# Shaping an antibody against HypC

How does an antibody grip a surface where greasy side chains lie among arginines and polar backbone groups? Burying the former releases water, but burying the latter is costly unless they find new partners. This site on HypC, a bacterial hydrogenase assembly protein, poses that problem.

Target: MCVAIPSCIVVKEDLMAIVEVYGAQRRVSLLLLPEEVVVGDYVLVHAGFAIQKVDPAVGRESLDLFDQVLASMARTDHA

Starting antibody Fv: VH: QVQLVQSGAEVKKPGSSVKVSCKASGYNFSSSAISWVRQAPGQGLEWMGRILPLYDLANYAQKFQGRVTITADKSTSTAYMELSSLRSEDTAVYYCARQDDDTSDFMALDYWGQGTTVTVSS VL: QSVLTQPPSASGTPGQRVTISCSGSSSNIGFGSVNWYQQLPGTAPKLLIYDDNKRHRGVPDRFSGSKSGTSASLAISGLQSEDEADYYCAAFDFKLQVGVFGGGIKLTVL

Predicted starting complex, target first:
């Protein structure tokens, strides 16, 4: 399974969606998602498709944990 | 280096099926989508469908729904496109192409196979 | 015919700037991204521009892309004879849930 950061659905119309993570928005297709989603749900995205719905609480907790890891890491001097 | 190598040319009779292979190398096959695109003689490019090999999830253009099957074998890093009930208008060059794995752009196809000519003649 | 509309042909002289157009809709170019392909005779298409305006690796900077609303353009500055080819725009249509190509433009260099 690929490692992905959960993205929050901020716009949904039929199978078209905009998701957001860390202020960045992406256009995704909901075609391959096996279950219904609504605005505010968290999804994993791969190759422009939402592939899995995650629990909103789990999704928020995962982002909070990721934020803590980033804050604790030394900045990299190499780009 | 990323490379997509397709199976050889085929001559088919109307009503039969063709299965074209696309062997991928030089990248993580499971993580990038593979699209199939065809081009009839003197015509433009026509998107047929795609597969996400990691999830074994495919979708097809409506025109080909019911006649096309796209599959992937992760153990051999090979994608397949099978087209059934062939007609003369299915005569075309068939390409596999992978989605650029650095983008979420569905139609950013950065590497293409060499193409497989399928001729349907009666 | 094509979901994305392109004129069938265009022409220019060496050194000129040529603009190749592509027209789509709110469910494809207007919602997502547009990509551009060059196809030389007898060869597979080659990705030139992705994500509206980003050049693929190895593509000369005289090729540029732009998008406005549901329309997109590929510009070729300093036109050269080797630029004579077919050019396709491509996008994903989020309503139809399929990839779509324009009908292609045959560019002739005098």
């Amino acid at each position: 399974m690929c490692v992905a950061i959960p993205s929050c659905i901020v716009v949904k119309e039929d199978l078209m969606a905009i998701v957001e993570v860390y202020g960045a928005q992406r256009r995704v297709s909901l075609l391959l998602l096996p279950e219904e989603v609504v605005v505010g749900d968290y999804v994993l995205v791969h190759a422009g498709f939402a592939i899995q719905k995650v629990d909103p609480a789990v999704g928020r907790e995962s982002l909070d944990l990721f934020d803590q890891v980033l804050a604790s890491m030394a900045r990299t001097d190499h780009a | 280096q990323v490379q997509l190598v397709q199976s050889g040319a085929e001559v088919k009779k109307p009503g039969s099926s063709v299965k074209v292979s696309c062997k991928a190398s030089g990248y993580n096959f499971s993580s990038s989508a593979i699209s199939w695109v065809r081009q009839a003689p003197g015509q433009g490019l026509e998107w047929m469908g795609r597969i996400l090999p990691l999830y074994d999830l495919a979708n097809y253009a409506q025109k080909f729904q019911g006649r096309v099957t796209i599959t992937a074998d992760k153990s051999t890093s090979t994608a397949y496109m099978e087209l059934s009930s062939l007609r003369s208008e299915d005569t075309a060059v068939y390409y596999c192409a992978r989605q650029d794995d650095d983008t979420s752009d569905f139609m950013a196809l950065d590497y293409w196979g060499q193409g497989t000519t399928v001729t349907v003649s009666s | 015919q094509s979901v994305l509309t392109q004129p069938p042909s265009a022409s220019g002289t060496p050194g000129q700037r040529v603009t190749i157009s592509c027209s789509g809709s709110s469910s494809n170019i207007g919602f997502g991204s547009v990509n551009w392909y060059q196809q030389l005779p007898g060869t597979a298409p080659k990705l030139l521009i992705y994500d509206d305006n980003k050049r693929h690796r190895g593509v000369p900077d005289r090729f540029s892309g732009s998008k406005s609303g549901t329309s997109a353009s590929l510009a070729i500055s300093g036109l050269q004879s080797e630029d004579e080819a077919d050019y396709y725009c491509a996008a994903f249509d989020f309503k139809l849930q399929v990839g779509v190509f324009g009908g292609g433009i045959k560019l002739t260099v005098l």

All structures and binding outcomes here are computational predictions, not experimental measurements. The prefixes H: and L: mark the antibody's heavy and light chains, each numbered sequentially, and unprefixed residues belong to HypC. Each candidate is made from, and compared with, the best design so far, called the working design.

## H:p.Ser31Lys and H:p.Tyr55Lys

Can lysines replace H:Ser31, which makes a backbone hydrogen bond with His46, and H:Tyr55, which rests against His46 and Ile51? The pair is disfavored by the calculation. No reliable pose emerges, though charge beside a hydrophobic residue may be costly.

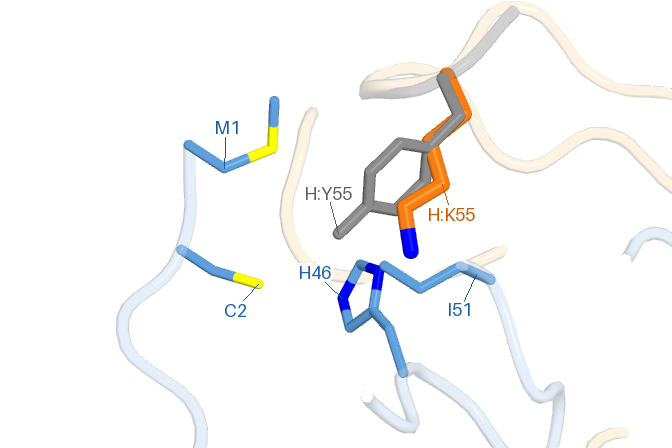
H:p.Tyr55Lys is overlaid on the earlier pose near His46 and Ile51, with the old side chain gray, the new orange and the target blue. These views use one predicted model apiece and draw its polar contacts as dashes; the description keeps to bonds found in a majority of the models.

## H:p.Gln99Leu and L:p.Phe31Tyr

H:Gln99 touches Ala47, while L:Phe31 covers Met16, Ile18 and Arg27, with a backbone hydrogen bond to the last. What if one loses its amide and the other gains a hydroxyl? This candidate is a poorer predicted binder. Its placement is uncertain, and neither substitution can be singled out.

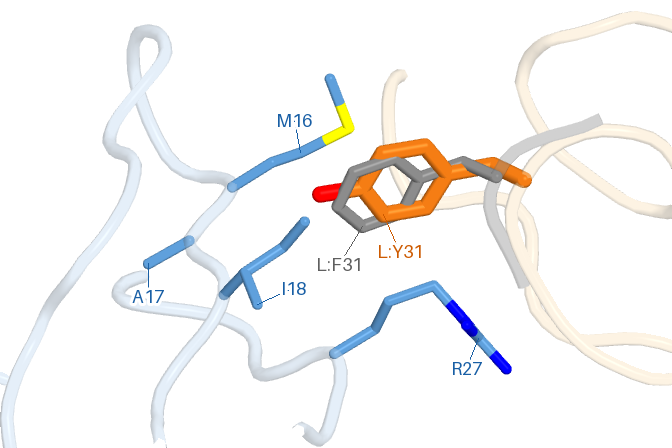
L:p.Phe31Tyr is shown with Met16, Ala17, Ile18 and Arg27.

## H:p.Asn59Phe

H:Asn59 lies against Leu31, so would a hydrophobic ring suit it? The substitution is expected to reduce affinity. Without a trustworthy pose, crowding is only a guess.

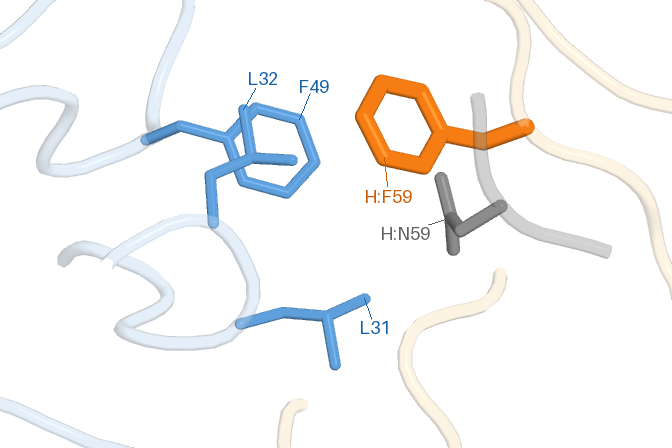
H:p.Asn59Phe is shown with Leu31, Leu32 and Phe49.

## H:p.Tyr55His and L:p.Phe94Leu

Will smaller residues serve where H:Tyr55 meets His46 and Ile51 and L:Phe94 spans Met16, Arg27, Val28 and Ser29? By the model, the candidate is less likely to bind. Its geometry is unresolved, but both replacements offer less surface for packing.

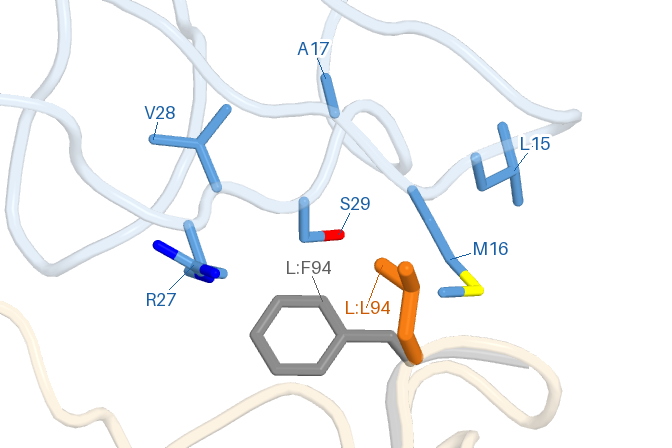
L:p.Phe94Leu is overlaid on the earlier pose near Met16, Arg27, Val28 and Ser29.

## H:p.Arg50Gln and H:p.Ala58Thr

H:Arg50 leans on Phe49, and H:Ala58 grazes Leu32. What follows from neutralizing the first and enlarging the second? The pair is predicted to be advantageous and enters the working design. Both contacts persist and so do not explain the gain, though a neutral residue may be cheaper to bury beside Phe49.

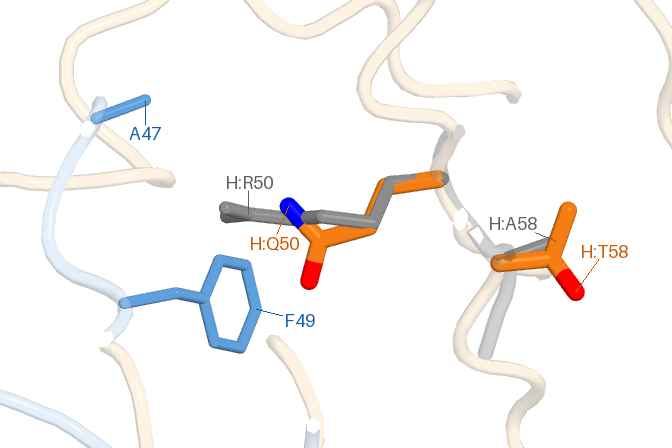
H:p.Arg50Gln and H:p.Ala58Thr are shown with Ala47 and Phe49.

## H:p.Leu52Ile and H:p.Leu57Trp

H:Leu52 now meets Ala47 and Phe49, and H:Leu57 meets Leu32. Can other hydrophobic shapes do these jobs? The calculation strongly disfavors the pair and gives no dependable pose. Altered branching or added bulk may spoil the fit.

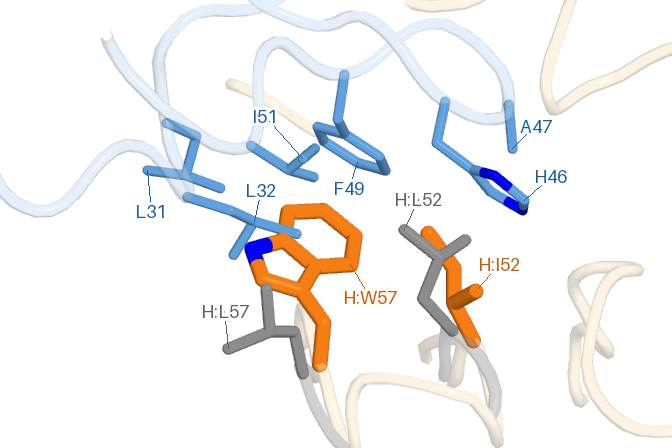
H:p.Leu52Ile and H:p.Leu57Trp are overlaid on the earlier pose near Leu32, Ala47 and Phe49.

## L:p.Phe94Met

Could flexible methionine follow Met16, Arg27, Val28 and Ser29 as L:Phe94 does? It makes a far poorer predicted binder. The new contacts are uncertain, but a rigid, flat ring probably suits these strands better.

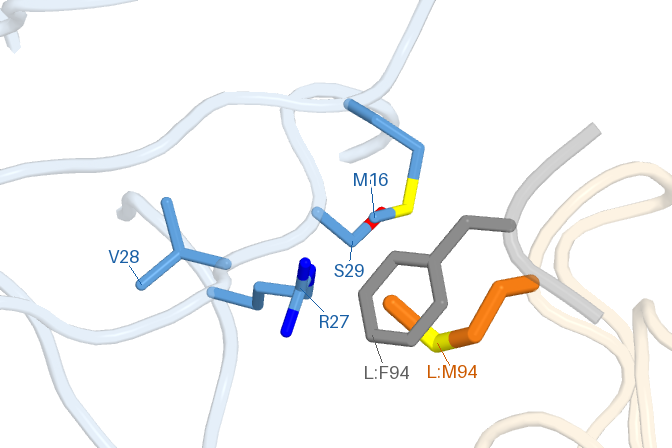
L:p.Phe94Met is shown with Met16, Arg27, Val28 and Ser29.

## H:p.Ser30Asn and H:p.Ser104Asp

H:Ser30 has no stable contact, and H:Ser104 only brushes Arg26, Arg27, Ala47 and Gly48. What do longer polar side chains bring? They are expected to enhance affinity, and both are kept. H:Asn30 grazes His46, while H:Asp104 forms a salt bridge with Arg26 and rests on Gly48. Reaching Arg26 plausibly helps, although the two substitutions are not tested separately.

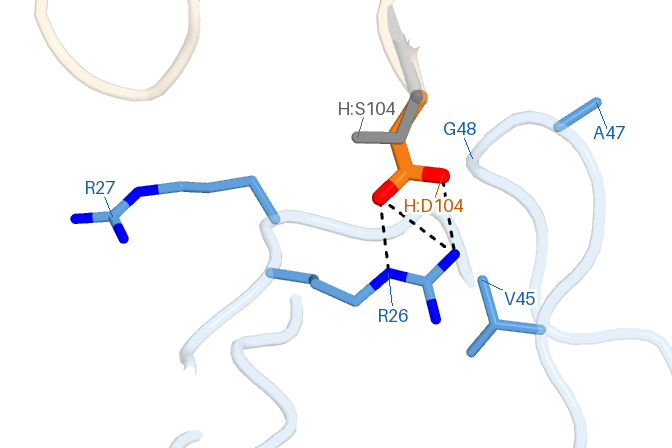
H:p.Ser104Asp is shown with Arg26, Arg27, Ala47 and Gly48.

## L:p.Gln97Ile

L:Gln97 lies against Leu15 and Leu31, hydrogen bonding to Ser29 and the Leu15 backbone. Does isoleucine belong between two leucines? The substitution is predicted to be severely damaging. The pose shifts, L:Ile97 meets Leu31, Leu32 and Phe49, and the heavy chain trades several contacts for others. The lost amide probably helps hold the antibody in register.

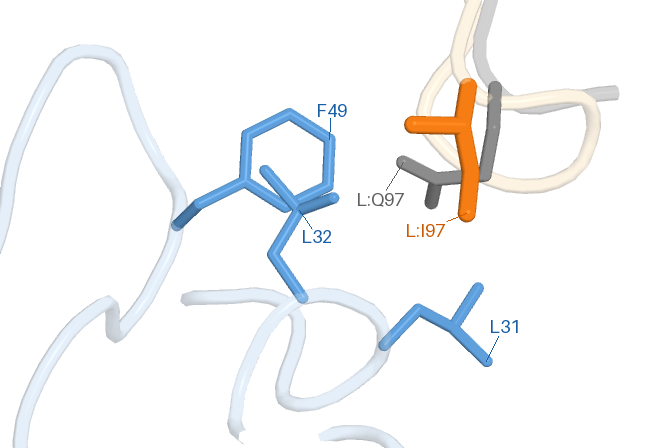
L:p.Gln97Ile is shown near Leu31, Leu32 and Phe49, with the old binder overlaid on the new pose.

## H:p.Gln99Val

H:Gln99 now touches Ala47 and hydrogen bonds to its backbone. Is valine enough? By the model, this candidate is much less likely to bind. H:Val99 scarcely reaches Ala47, and H:Gln50 loses Phe49, suggesting that glutamine's length and polar tip matter.

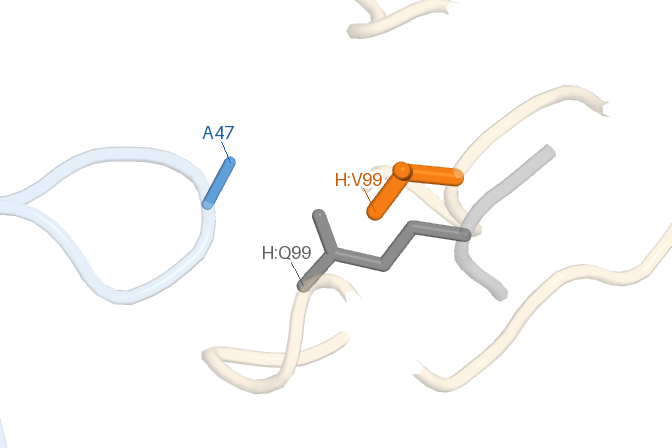
H:p.Gln99Val is shown with Ala47.

## H:p.Phe106Leu

H:Phe106 contacts Ser29, Ala47, Gly48 and Phe49. What happens without its ring? The calculation favors leucine, which joins the working design. H:Leu106 keeps only Gly48 and Phe49, and packing elsewhere against Ala47 and Arg27 lapses. Fewer contacts hardly explain a gain, but the ring may be crowded here.

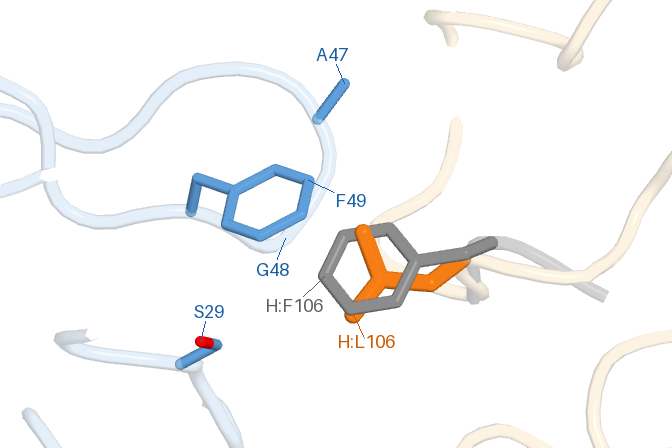
H:p.Phe106Leu is shown with Ser29, Ala47, Gly48 and Phe49.

## H:p.Tyr55Met and L:p.Phe31Met

Can methionines stand in for H:Tyr55, on His46 and Ile51, and L:Phe31, on Met16, Ala17, Ile18 and Arg27? Together they are expected to reduce affinity sharply. H:Met55 merely skims Leu32, while L:Met31 keeps the backbone bond to Arg27 but packs only against Glu13 and Met16. Lost aromatic coverage at either position could be responsible.

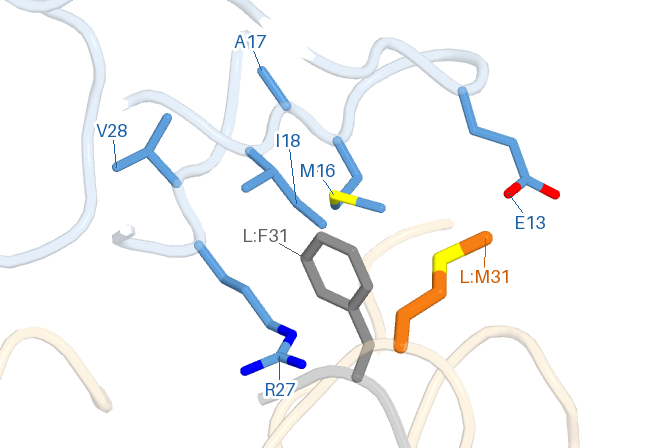
L:p.Phe31Met is shown with Glu13, Met16, Ile18 and Arg27.

## H:p.Gln99Thr

Might a hydroxyl take over the hydrogen bond from H:Gln99 to the Ala47 backbone? Threonine gives a poorer predicted binder. It makes no lasting contact with HypC, so polarity without reach seems insufficient.

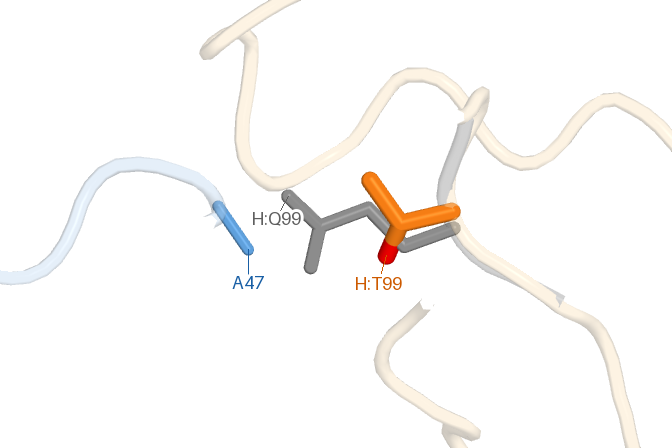
H:p.Gln99Thr is shown with Ala47.

## H:p.Asp104Tyr

H:Asp104 touches Arg26 and Gly48, with a salt bridge to one and a hydrogen bond to the other's backbone. How does an uncharged ring compare? It is predicted to be tolerated, with little change, and aspartate stays. H:Tyr104 lies against Arg26 and Val45, so packing may compensate for the lost polar bonds.

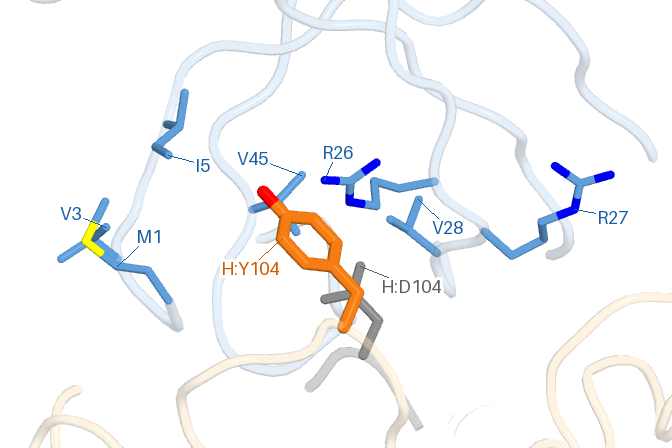
H:p.Asp104Tyr is shown with Arg26, Arg27, Val28 and Val45.

## H:p.Leu106Pro

H:Leu106 sits against Gly48 and Phe49. What does proline do in this loop? By the model, the candidate is more likely to bind, and it becomes the working design. H:Pro106 touches only Phe49 and H:Ser31 loses its hydrogen bond, but H:Leu52 gains His46 and Ala47, and H:Gln99 regains packing against Ala47. A compact, rigid residue may let its neighbors settle closer.

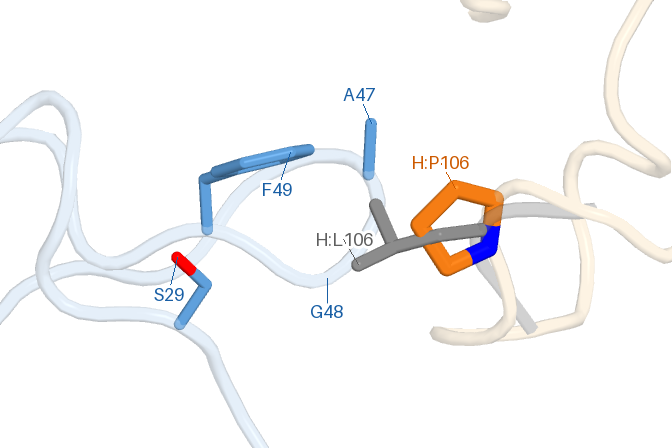
H:p.Leu106Pro is shown with Ser29, Ala47, Gly48 and Phe49.

## H:p.Ser31Asp and H:p.Gln50Arg

H:Ser31 now only grazes His46, and H:Gln50 rests on Phe49. What if both carry charges? The pair is disfavored by the calculation. H:Asp31 makes a backbone hydrogen bond with His46 and H:Arg50 bonds to the Ala47 backbone, yet H:Leu52 loses Ala47 and Phe49. The new bonds may not repay lost packing and the cost of burying charge.

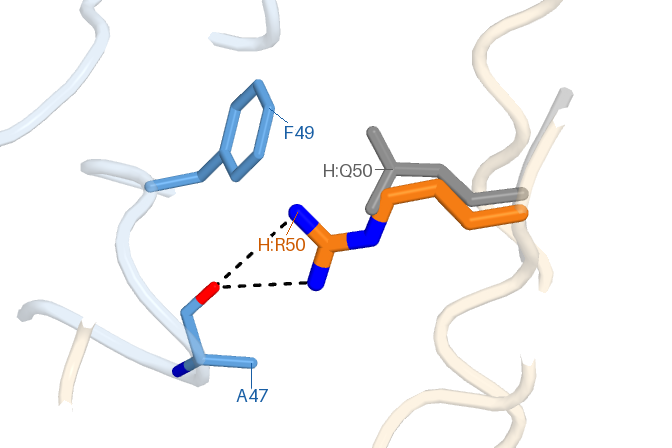
H:p.Gln50Arg is shown with Ala47 and Phe49.

## H:p.Leu52Trp

H:Leu52 nestles among Leu32, His46, Ala47 and Phe49. Would tryptophan fill that space better? The substitution is predicted to be damaging. H:Trp52 loses Leu32, while H:Gln50, H:Tyr55 and H:Gln99 each lose a packing contact, as though the ring pushes them aside.

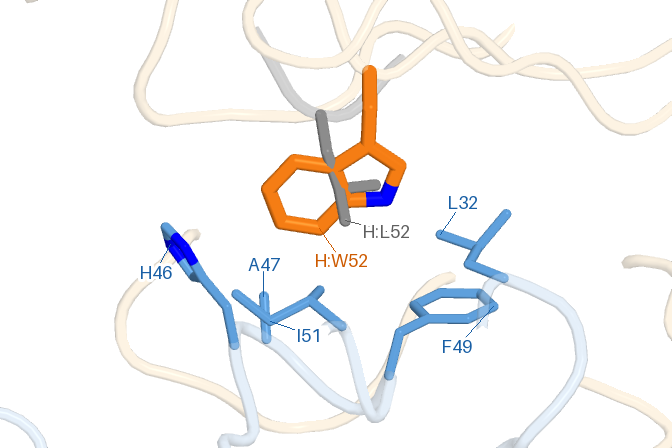
H:p.Leu52Trp is shown with Leu32, His46, Ala47, Phe49 and Ile51.

## What HypC asks of a binder

The best design overall carries H:p.Ser30Asn, H:p.Arg50Gln, H:p.Ala58Thr, H:p.Ser104Asp and H:p.Phe106Pro. It is a far better predicted binder than the start, with a confidently modelled interface.

Its sequence: VH: QVQLVQSGAEVKKPGSSVKVSCKASGYNFNSSAISWVRQAPGQGLEWMGQILPLYDLTNYAQKFQGRVTITADKSTSTAYMELSSLRSEDTAVYYCARQDDDTDDPMALDYWGQGTTVTVSS VL: QSVLTQPPSASGTPGQRVTISCSGSSSNIGFGSVNWYQQLPGTAPKLLIYDDNKRHRGVPDRFSGSKSGTSASLAISGLQSEDEADYYCAAFDFKLQVGVFGGGIKLTVL

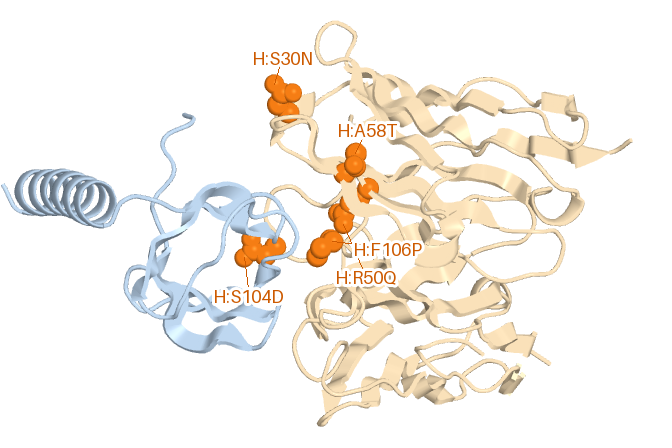
The final complex shows HypC in pale blue, the antibody in pale orange and the side chains that differ from the start as orange spheres.

The predictions favor aromatic rings across the strands: L:Phe94 over Met16 and Arg27 to Ser29 and, on evidence from paired substitutions only, L:Phe31 by Ile18 and H:Tyr55 by His46 and Ile51. They also favor long amides at H:Gln99 and L:Gln97, which hydrogen bond to the Ala47 backbone and Ser29, respectively. Arg26 accepts either aspartate or tyrosine at H:104.

Around Phe49, the model prefers neutral residues of modest size, namely H:Leu52, H:Pro106 and probably H:Gln50. It argues against bulky rings at H:52, H:59 and H:106, against shortening H:Gln99 or L:Gln97, and against trading the aromatics on the strands for flexible chains.